The target is a xylose isomerase domain protein with a TIM barrel fold, from Fervidobacterium; the sequence may cover just one domain.

Target: MKRAERQLIGTTSWLVPGTYYENARLVAQLVDFVELLVYTWDSDTFDLFEREIGKLRTLSENYGLKYSIHLPTDSLKNVGSVLNYFDGKLPVVNYVLHPYDGEEFYDLLNGDFGGRISVENLKEKVVNFKRTVFDIGHHLLGVKVDDAFLSNVVELHVMGIENGKDHRKLNLETLEQMYSILGDRMYEIEYVCFEIFDLNDLIDSLKLWKAFKKVKLYAR

Starting nanobody: QVQLQESGGGLVQAGGSLRLSCAASGTNLSFKTAGWYRQAPGKERELVASIYPGDRTEYADSVKGRFTISRDNAKNTVYLQMNSLKPEDTAVYYCAVAVFNLRLTLSNVNYWGQGTQVTVSS

Computed backbone of the complex, before any changes:
């Protein structure tokens, strides 16, 4: 019963040195989705996915694993190539897009994929859209999002912040700051991606996320 | 056409420092594992240091605390800062790049530089 009414928990494809499949396999029974970090689209990346796409689909068939795609950050051409490549190949729940300058960015958002794309806040820039990704690290370390952005959030990027650095193991300070921003909605947002690049830190962070929920929702 | 161009090698006295650079064209080092190998005369090529996407680093035991790998994404360049150099650090140093977030091994390096000589005199 993992429908839209239940929050889906995920992580990225950067937990260990290895391929997309090697990372996804490690967590296929631990999380609901893996966000594949497809930051560029060159011939090497294409060839890797050609070798692995069937294995990624098999993880979905065997464990119910879903995927999110972090779209390229280097060009809108590569964004388009990745959107077209993954369409119909995997159970993709969200496409995460960094803002780009220029009208082509908005043309993309108004096109066929716009209902499946979510726009992420950056440390240097915030662009609103009807579907957004809220990154707590970018918010705390950079430009703050406003209430309009927060009202459209469909995915959280979650990590710990320590000594001015993001992508750390989740901690209570960061969780309290998230809760002060989102309140109970923190546990109602459809997708939560843990942007933590160490398997043991991810496991510890998942435990802390669950424990914090119990304190905030049941201690009232 | 991927090219890796090393620079910064040379002759240095024991205890000195050098900074090696590896400038890449035709590939974006920000999203790939990059690193340095070295090969001394009569020895096998050995991994010295790696930097992964997301800036995780790993070092050979023989250089820990003396060498630092770093990356400048704006210049598409990987650096090896080599301090407290010893005669046994004398070798040809090679820049290496693997696809994606792979651990560097001799069999999975996709691109090699031409090498730069480092000579440490006693």
């Amino acid at each position: 019963m993992k429908r839209a009414e239940r929050q889906l928990i995920g992580t990225t494809s950067w937990l260990v040195p290895g391929t997309y499949y090697e990372n996804a396999r490690l967590v296929a029974q631990l999380v609901d989705f893996v966000e594949l970090l497809v930051y560029t689209w060159d011939s090497d990346t294409f060839d890797l996915f050609e070798r692995e796409i069937g294995k990624l689909r098999t993880l979905s068939e065997n464990y119910g694993l879903k995927y999110s795609i972090h779209l390229p950050t280097d060009s809108l051409k590569n964004v388009g190539s990745v959107l077209n490549y993954f369409d119909g190949k995997l159970p993709v729940v969200n496409y995460v897009l960094h803002p780009y300058d220029g009208e082509e960015f908005y043309d993309l958002l108004n096109g066929d994929f716009g209902g499946r794309i979510s726009v992420e806040n950056l440390k240097e820039k915030v662009v609103n859209f009807k579907r957004t990704v809220f990154d707590i690290g970018h918010h705390l370390l950079g430009v703050k999002v406003d209430d309009a952005f927060l009202s459209n959030v469909v995915e959280l990027h979650v990590m710990g912040i320590e000594n001015g650095k993001d992508h750390r193991k989740l901690n209570l300070e960061t969780l309290e700051q998230m809760y002060s921003i989102l309140g109970d909605r923190m546990y109602e947002i459809e997708y939560v991606c843990f942007e933590i690049f160490d398997l043991n830190d991810l496991i510890d962070s998942l435990k802390l996320w669950k424990a914090f929920k119990k304190v905030k929702l049941y201690a009232r | 056409q991927v090219q890796l161009q090393e620079s910064g090698g040379g002759l240095v006295q024991a205890g000195g420092s050098l900074r090696l650079s590896c400038a890449a064209s035709g590939t974006n080092l920000s999203f790939k594992t990059a690193g340095w190998y070295r090969q001394a005369p009569g020895k096998e090529r050995e991994l010295v240091a790696s930097i992964y996407p997301g800036d995780r680093t790993e070092y050979a035991d023989s250089v820990k605390g003396r060498f630092t790998i770093s990356r400048d994404n704006a210049k598409n360049t990987v650096y090896l800062q080599m301090n407290s150099l010893k005669p046994e650090d004398t070798a040809v140093y090679y820049c290496a790049v693997a696809v994606f977030n792979l651990r560097l091994t001799l069999s999975n390096v996709n691109y090699w530089g031409q090498g730069t000589q480092v000579t440490v005199s006693s």

The site consists mostly of target loops, including W14 to T19 and V38 to T40, beside helical residues such as Y20, D44 and L48. Numbering is sequential along each chain, with no antibody scheme. All structures and binding changes are computed, and none is confirmed by measurement. Each variant makes a replacement in the working design, the best nanobody so far.

## Variant 1

Problem: Binder P53, in CDR2, rests against target W14. Should P53->D be prioritized?

Solution: No, predicted binding falls sharply, and no reliable pose emerges. A charge probably suits this aromatic neighbour poorly, and losing proline may loosen the loop.

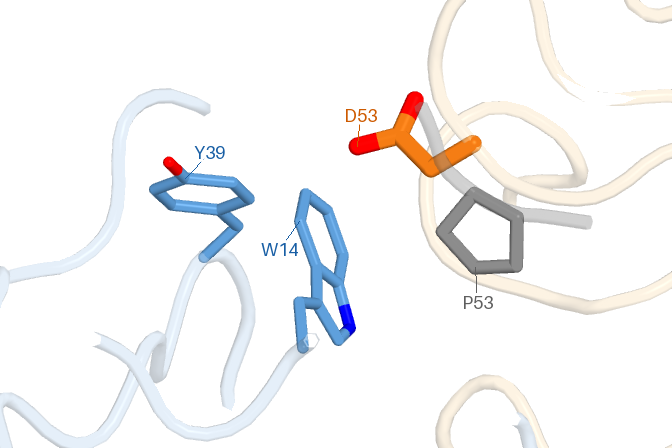
P53->D near target W14 and Y39, with the old side chain gray, the new one orange and target residues blue. In every panel, a dashed line is a polar contact in that particular model; the discussion ignores those that don't recur across predictions.

## Variant 2

Problem: Binder L102, in CDR3, lies against target G18 and T19. Is binding better or worse after L102->Y?

Solution: Worse, in the prediction. Tyrosine keeps both contacts, but binder N101 loses its packing on target W14, suggesting that the larger ring disturbs the loop.

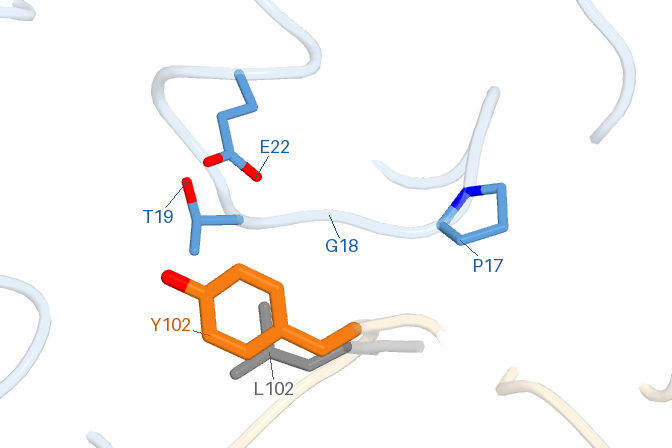
L102->Y near target G18 and T19.

## Variant 3

Problem: Binder R103, in CDR3, contacts target P17. Predict how R103->N affects complex formation.

Solution: It is predicted to be disfavoured. Asparagine still meets P17, and binder N110 gains a hydrogen bond to target D44, but binder N101 loses its packing on W14. Arginine's reach or charge may matter.

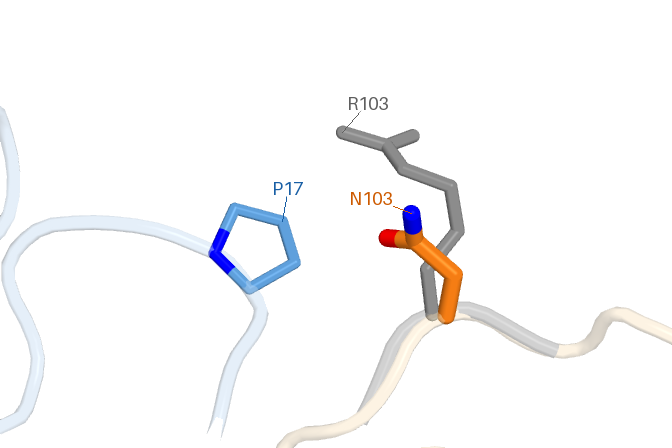
R103->N beside target P17.

## Variant 4

Problem: Binder N110, in CDR3, only grazes target D44. What consequence does N110->K have?

Solution: Essentially none for predicted binding, so N110 stays. Lysine forms a salt bridge with D44, perhaps too exposed to water to add much.

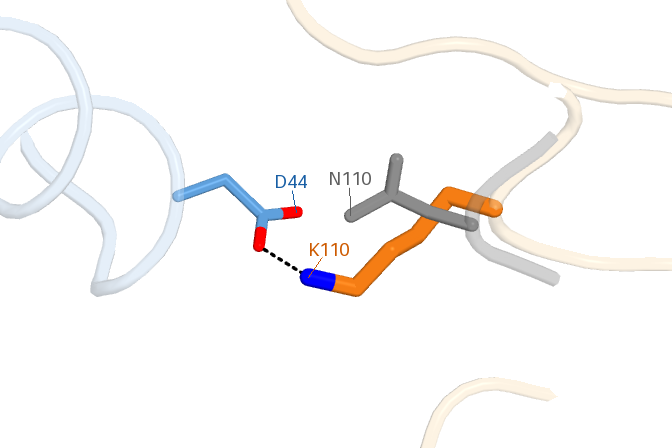
N110->K beside target D44.

## Variant 5

Problem: Binder K32, in CDR1, forms a salt bridge with target D42. Does K32->Y strengthen the hold?

Solution: No, predicted binding is far weaker, and the model cannot place the binder confidently. This acidic patch probably needs a positive partner, which tyrosine cannot supply.

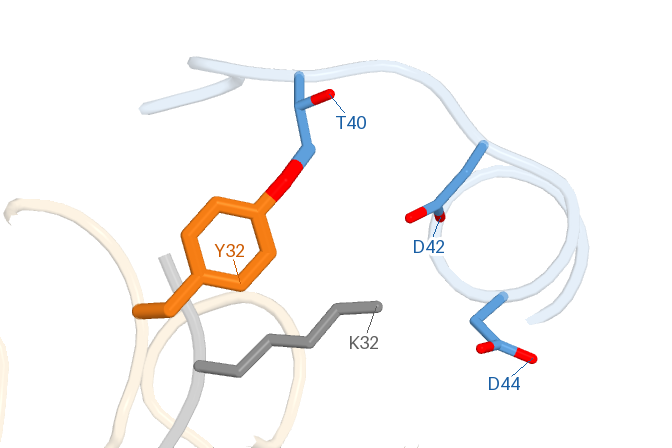
K32->Y near target T40, D42 and D44.

## Variant 6

Problem: Binder R103 sits against target P17. Can R103->D be ordered without worrying about binding?

Solution: No, binding is expected to drop steeply, and no dependable pose is found. Aspartate is short like asparagine and also reverses the charge, which may explain its greater cost.

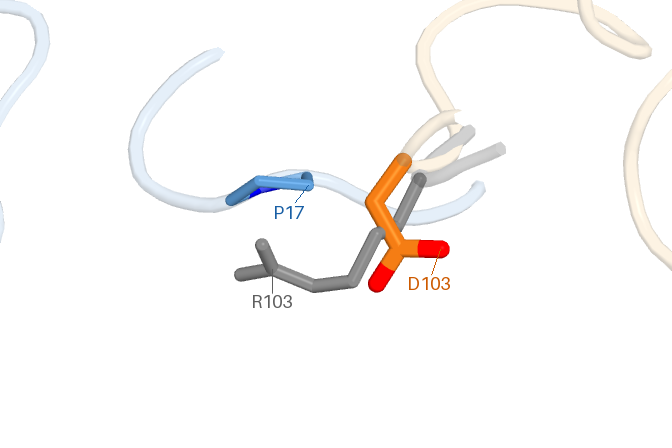
R103->D beside target P17.

## Variant 7

Problem: Binder F100, in CDR3, packs against target W14, G18, T19, Y20 and L48. Does F100->N deserve priority?

Solution: Yes, predicted binding rises, and N100 enters the working design. Asparagine touches only Y20 and L48, and hydrogen-bonds to Y20. Despite its many contacts, the phenyl ring may be too bulky for the loop to settle well.

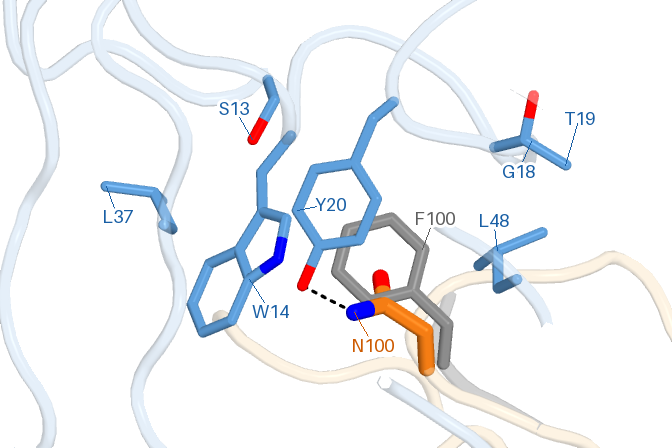
F100->N among target W14, G18, T19, Y20 and L48.

## Variant 8

Problem: Binder N101, in CDR3, packs against target W14 and hydrogen-bonds to the backbones of V16 and G18. Does N101->S bind better or worse?

Solution: Worse, by prediction. Serine keeps the backbone pairing with G18 and adds another bond there, but loses W14 and V16. It seems too short to span this loop.

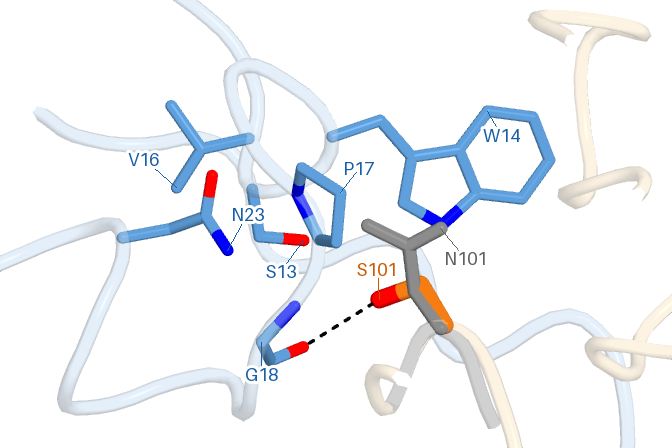
N101->S near target W14, V16 and G18.

## Variant 9

Problem: Binder K32 now forms salt bridges with both target D42 and D44. Predict the effect of K32->R on complex formation.

Solution: It is predicted to be favoured, and R32 is carried forward. The partners are unchanged, but arginine's broad guanidinium group may engage two carboxylates better than lysine's single amine.

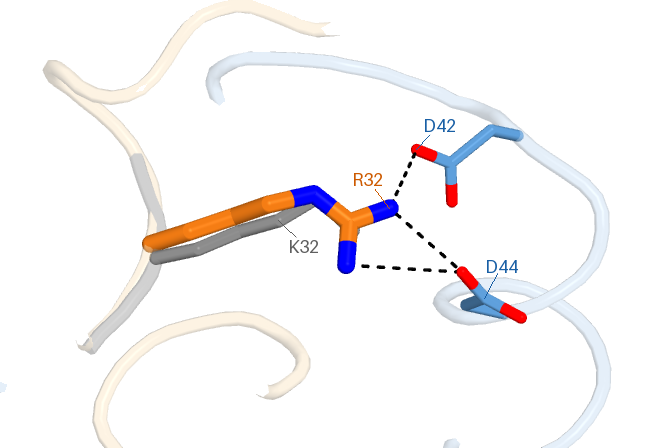
K32->R beside target D42 and D44.

## Variant 10

Problem: Binder S30, in CDR1, just brushes target W14. What does S30->T do to binding?

Solution: Predicted binding is about unchanged, so S30 stays. Threonine makes no lasting contact, and binder R56 loses a salt bridge to target D198. Neither interaction appears important.

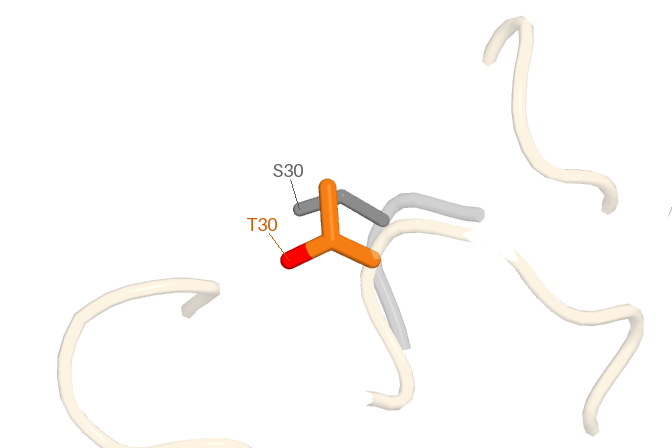
S30->T, with no target residue close enough to draw.

## Variant 11

Problem: Binder F31, in CDR1, leans on target Y39 and T40. Does F31->L tighten the grip?

Solution: Yes, predicted binding strengthens, and L31 joins the working design. Leucine meets T40 and D74, and the pose shifts. Binder Y52 and R56 move from target P17 to W14, P53 leaves W14, and V99 gains T45. The benefit may come from this reseating more than from leucine's own contacts.

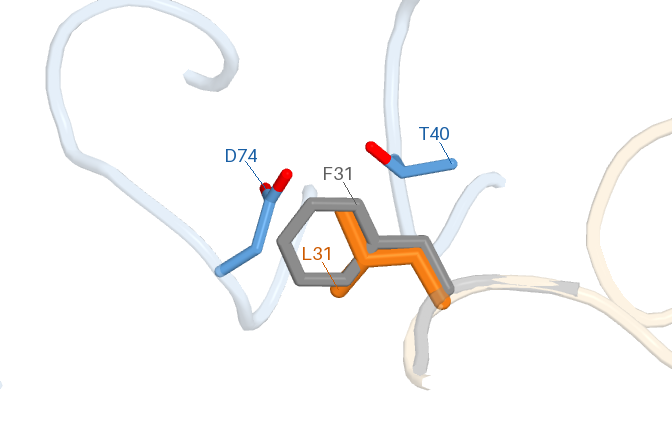
F31->L near target T40 and D74, with the old binder laid onto the new pose.

## Variant 12

Problem: Binder N100 now hydrogen-bonds to target T45 and the backbones of Y39 and T40. Is N100->G safe to order?

Solution: Yes, predicted binding holds steady, though without a gain N100 stays. Glycine hardly reaches T40 and T45. Asparagine's earlier advantage may therefore owe more to shedding bulk than to hydrogen bonds.

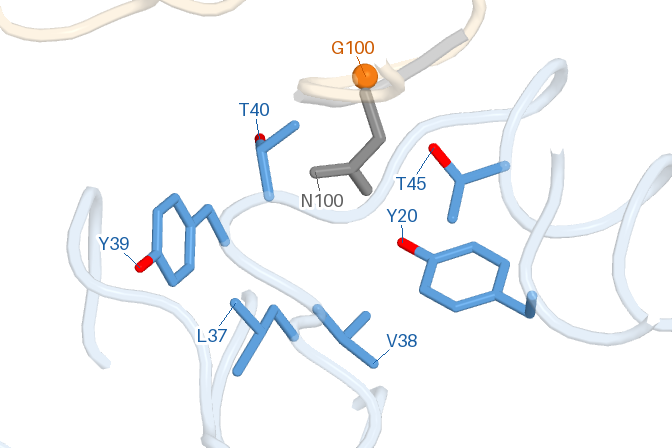
N100->G near target Y39, T40 and T45.

## Variant 13

Problem: Binder L31 sits against target T40 and D74. Should L31->H take priority?

Solution: There is no particular reason, as predicted binding is similar; L31 remains. Histidine keeps both contacts, suggesting that a size below phenylalanine's matters more than polarity.

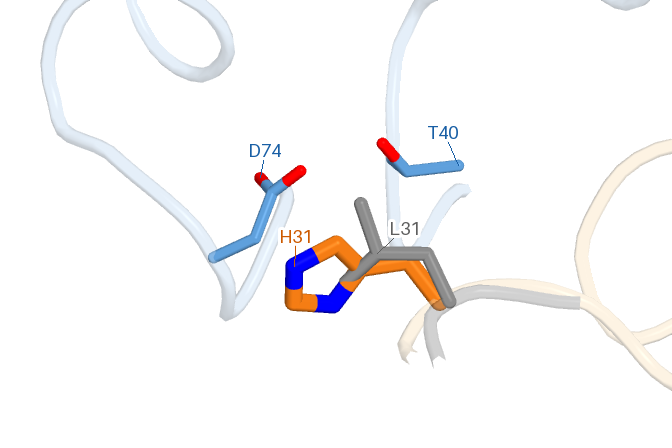
L31->H near target T40 and D74.

## Variant 14

Problem: Binder T105, in CDR3, rests on target P17. Would T105->I bind better or worse?

Solution: Neither, by prediction, so T105 is kept. Isoleucine also rests on P17, where either branched side chain seems sufficient.

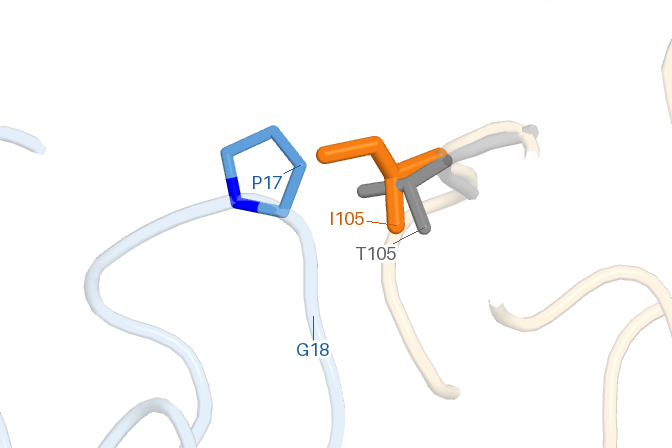
T105->I near target P17 and G18.

## Variant 15

Problem: Binder R103 now hydrogen-bonds to the backbones of target W14, L15 and F197, packs against W14, V16 and P17, and pairs backbones with G18. Predict how R103->F affects complex formation.

Solution: It is predicted to be strongly disfavoured. Phenylalanine packs along W14 to P17, but all those hydrogen bonds vanish. Binder R56 leaves target W14, while P53 gains Y39 and N101 bonds to the L37 backbone. Packing apparently cannot replace arginine's long reach to backbone carbonyls.

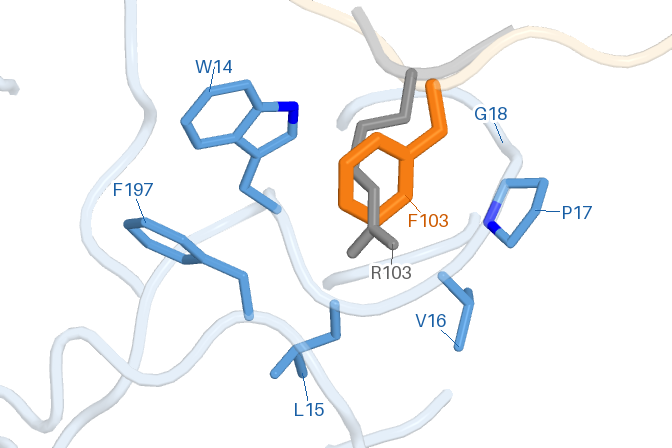
R103->F among target W14, L15, V16, P17 and F197.

## Variant 16

Problem: Binder N110 now packs against target D44. What follows from N110->K in this pose?

Solution: Predicted binding is again about the same, and N110 stays. Lysine simply packs against D44, which binder R32 and Y111 already engage, perhaps leaving little to gain.

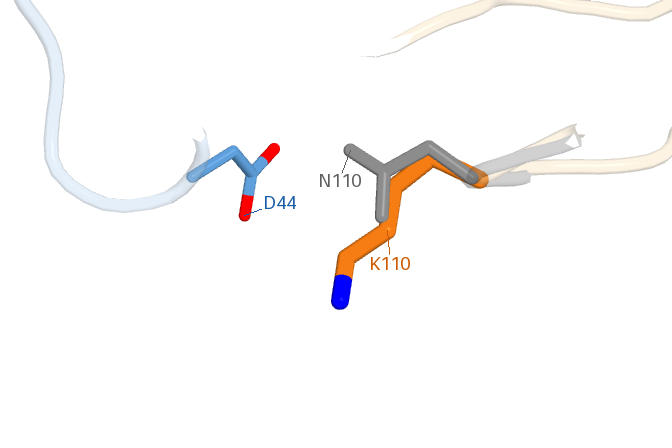
N110->K next to target D44.

## What the target wants

The best design carries F31->L + K32->R + F100->N and is predicted to bind far better than the starting nanobody, with a confidently modelled interface.

Final nanobody: QVQLQESGGGLVQAGGSLRLSCAASGTNLSLRTAGWYRQAPGKERELVASIYPGDRTEYADSVKGRFTISRDNAKNTVYLQMNSLKPEDTAVYYCAVAVNNLRLTLSNVNYWGQGTQVTVSS

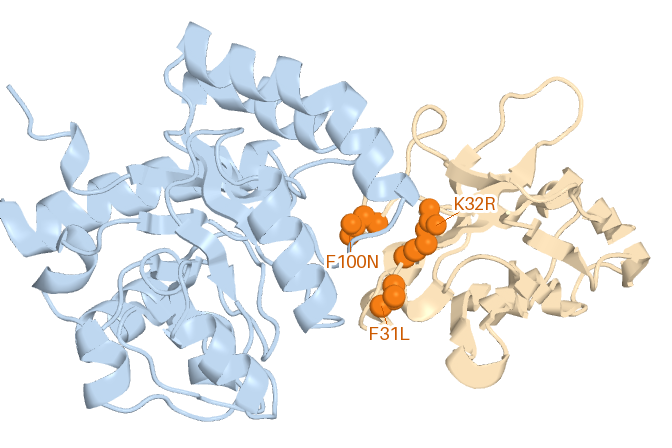
The final complex, with the target pale blue, the binder pale orange and side chains that differ from the start as orange spheres.

The predictions favor a binder that grips the target's W14 to G18 loop and its acidic patch around D44. At the loop, they favor arginine at binder position 103, long enough to hydrogen-bond to the backbone, supported by N101 and L102. Binder Y52 and R56 also cover W14, though their replacements are untested. At the acidic patch, position 32 needs a positive charge, preferably arginine, which ends up paired with D44.

Positions 31 and 100 do better with something smaller than phenylalanine: leucine or histidine at 31, asparagine or glycine at 100. The replacements tried at 30, 105 and 110 make little difference. The predictions argue against tyrosine at 32 or 102, serine at 101, aspartate at 53 in the starting pose, and trading R103 for a short, acidic or aromatic side chain.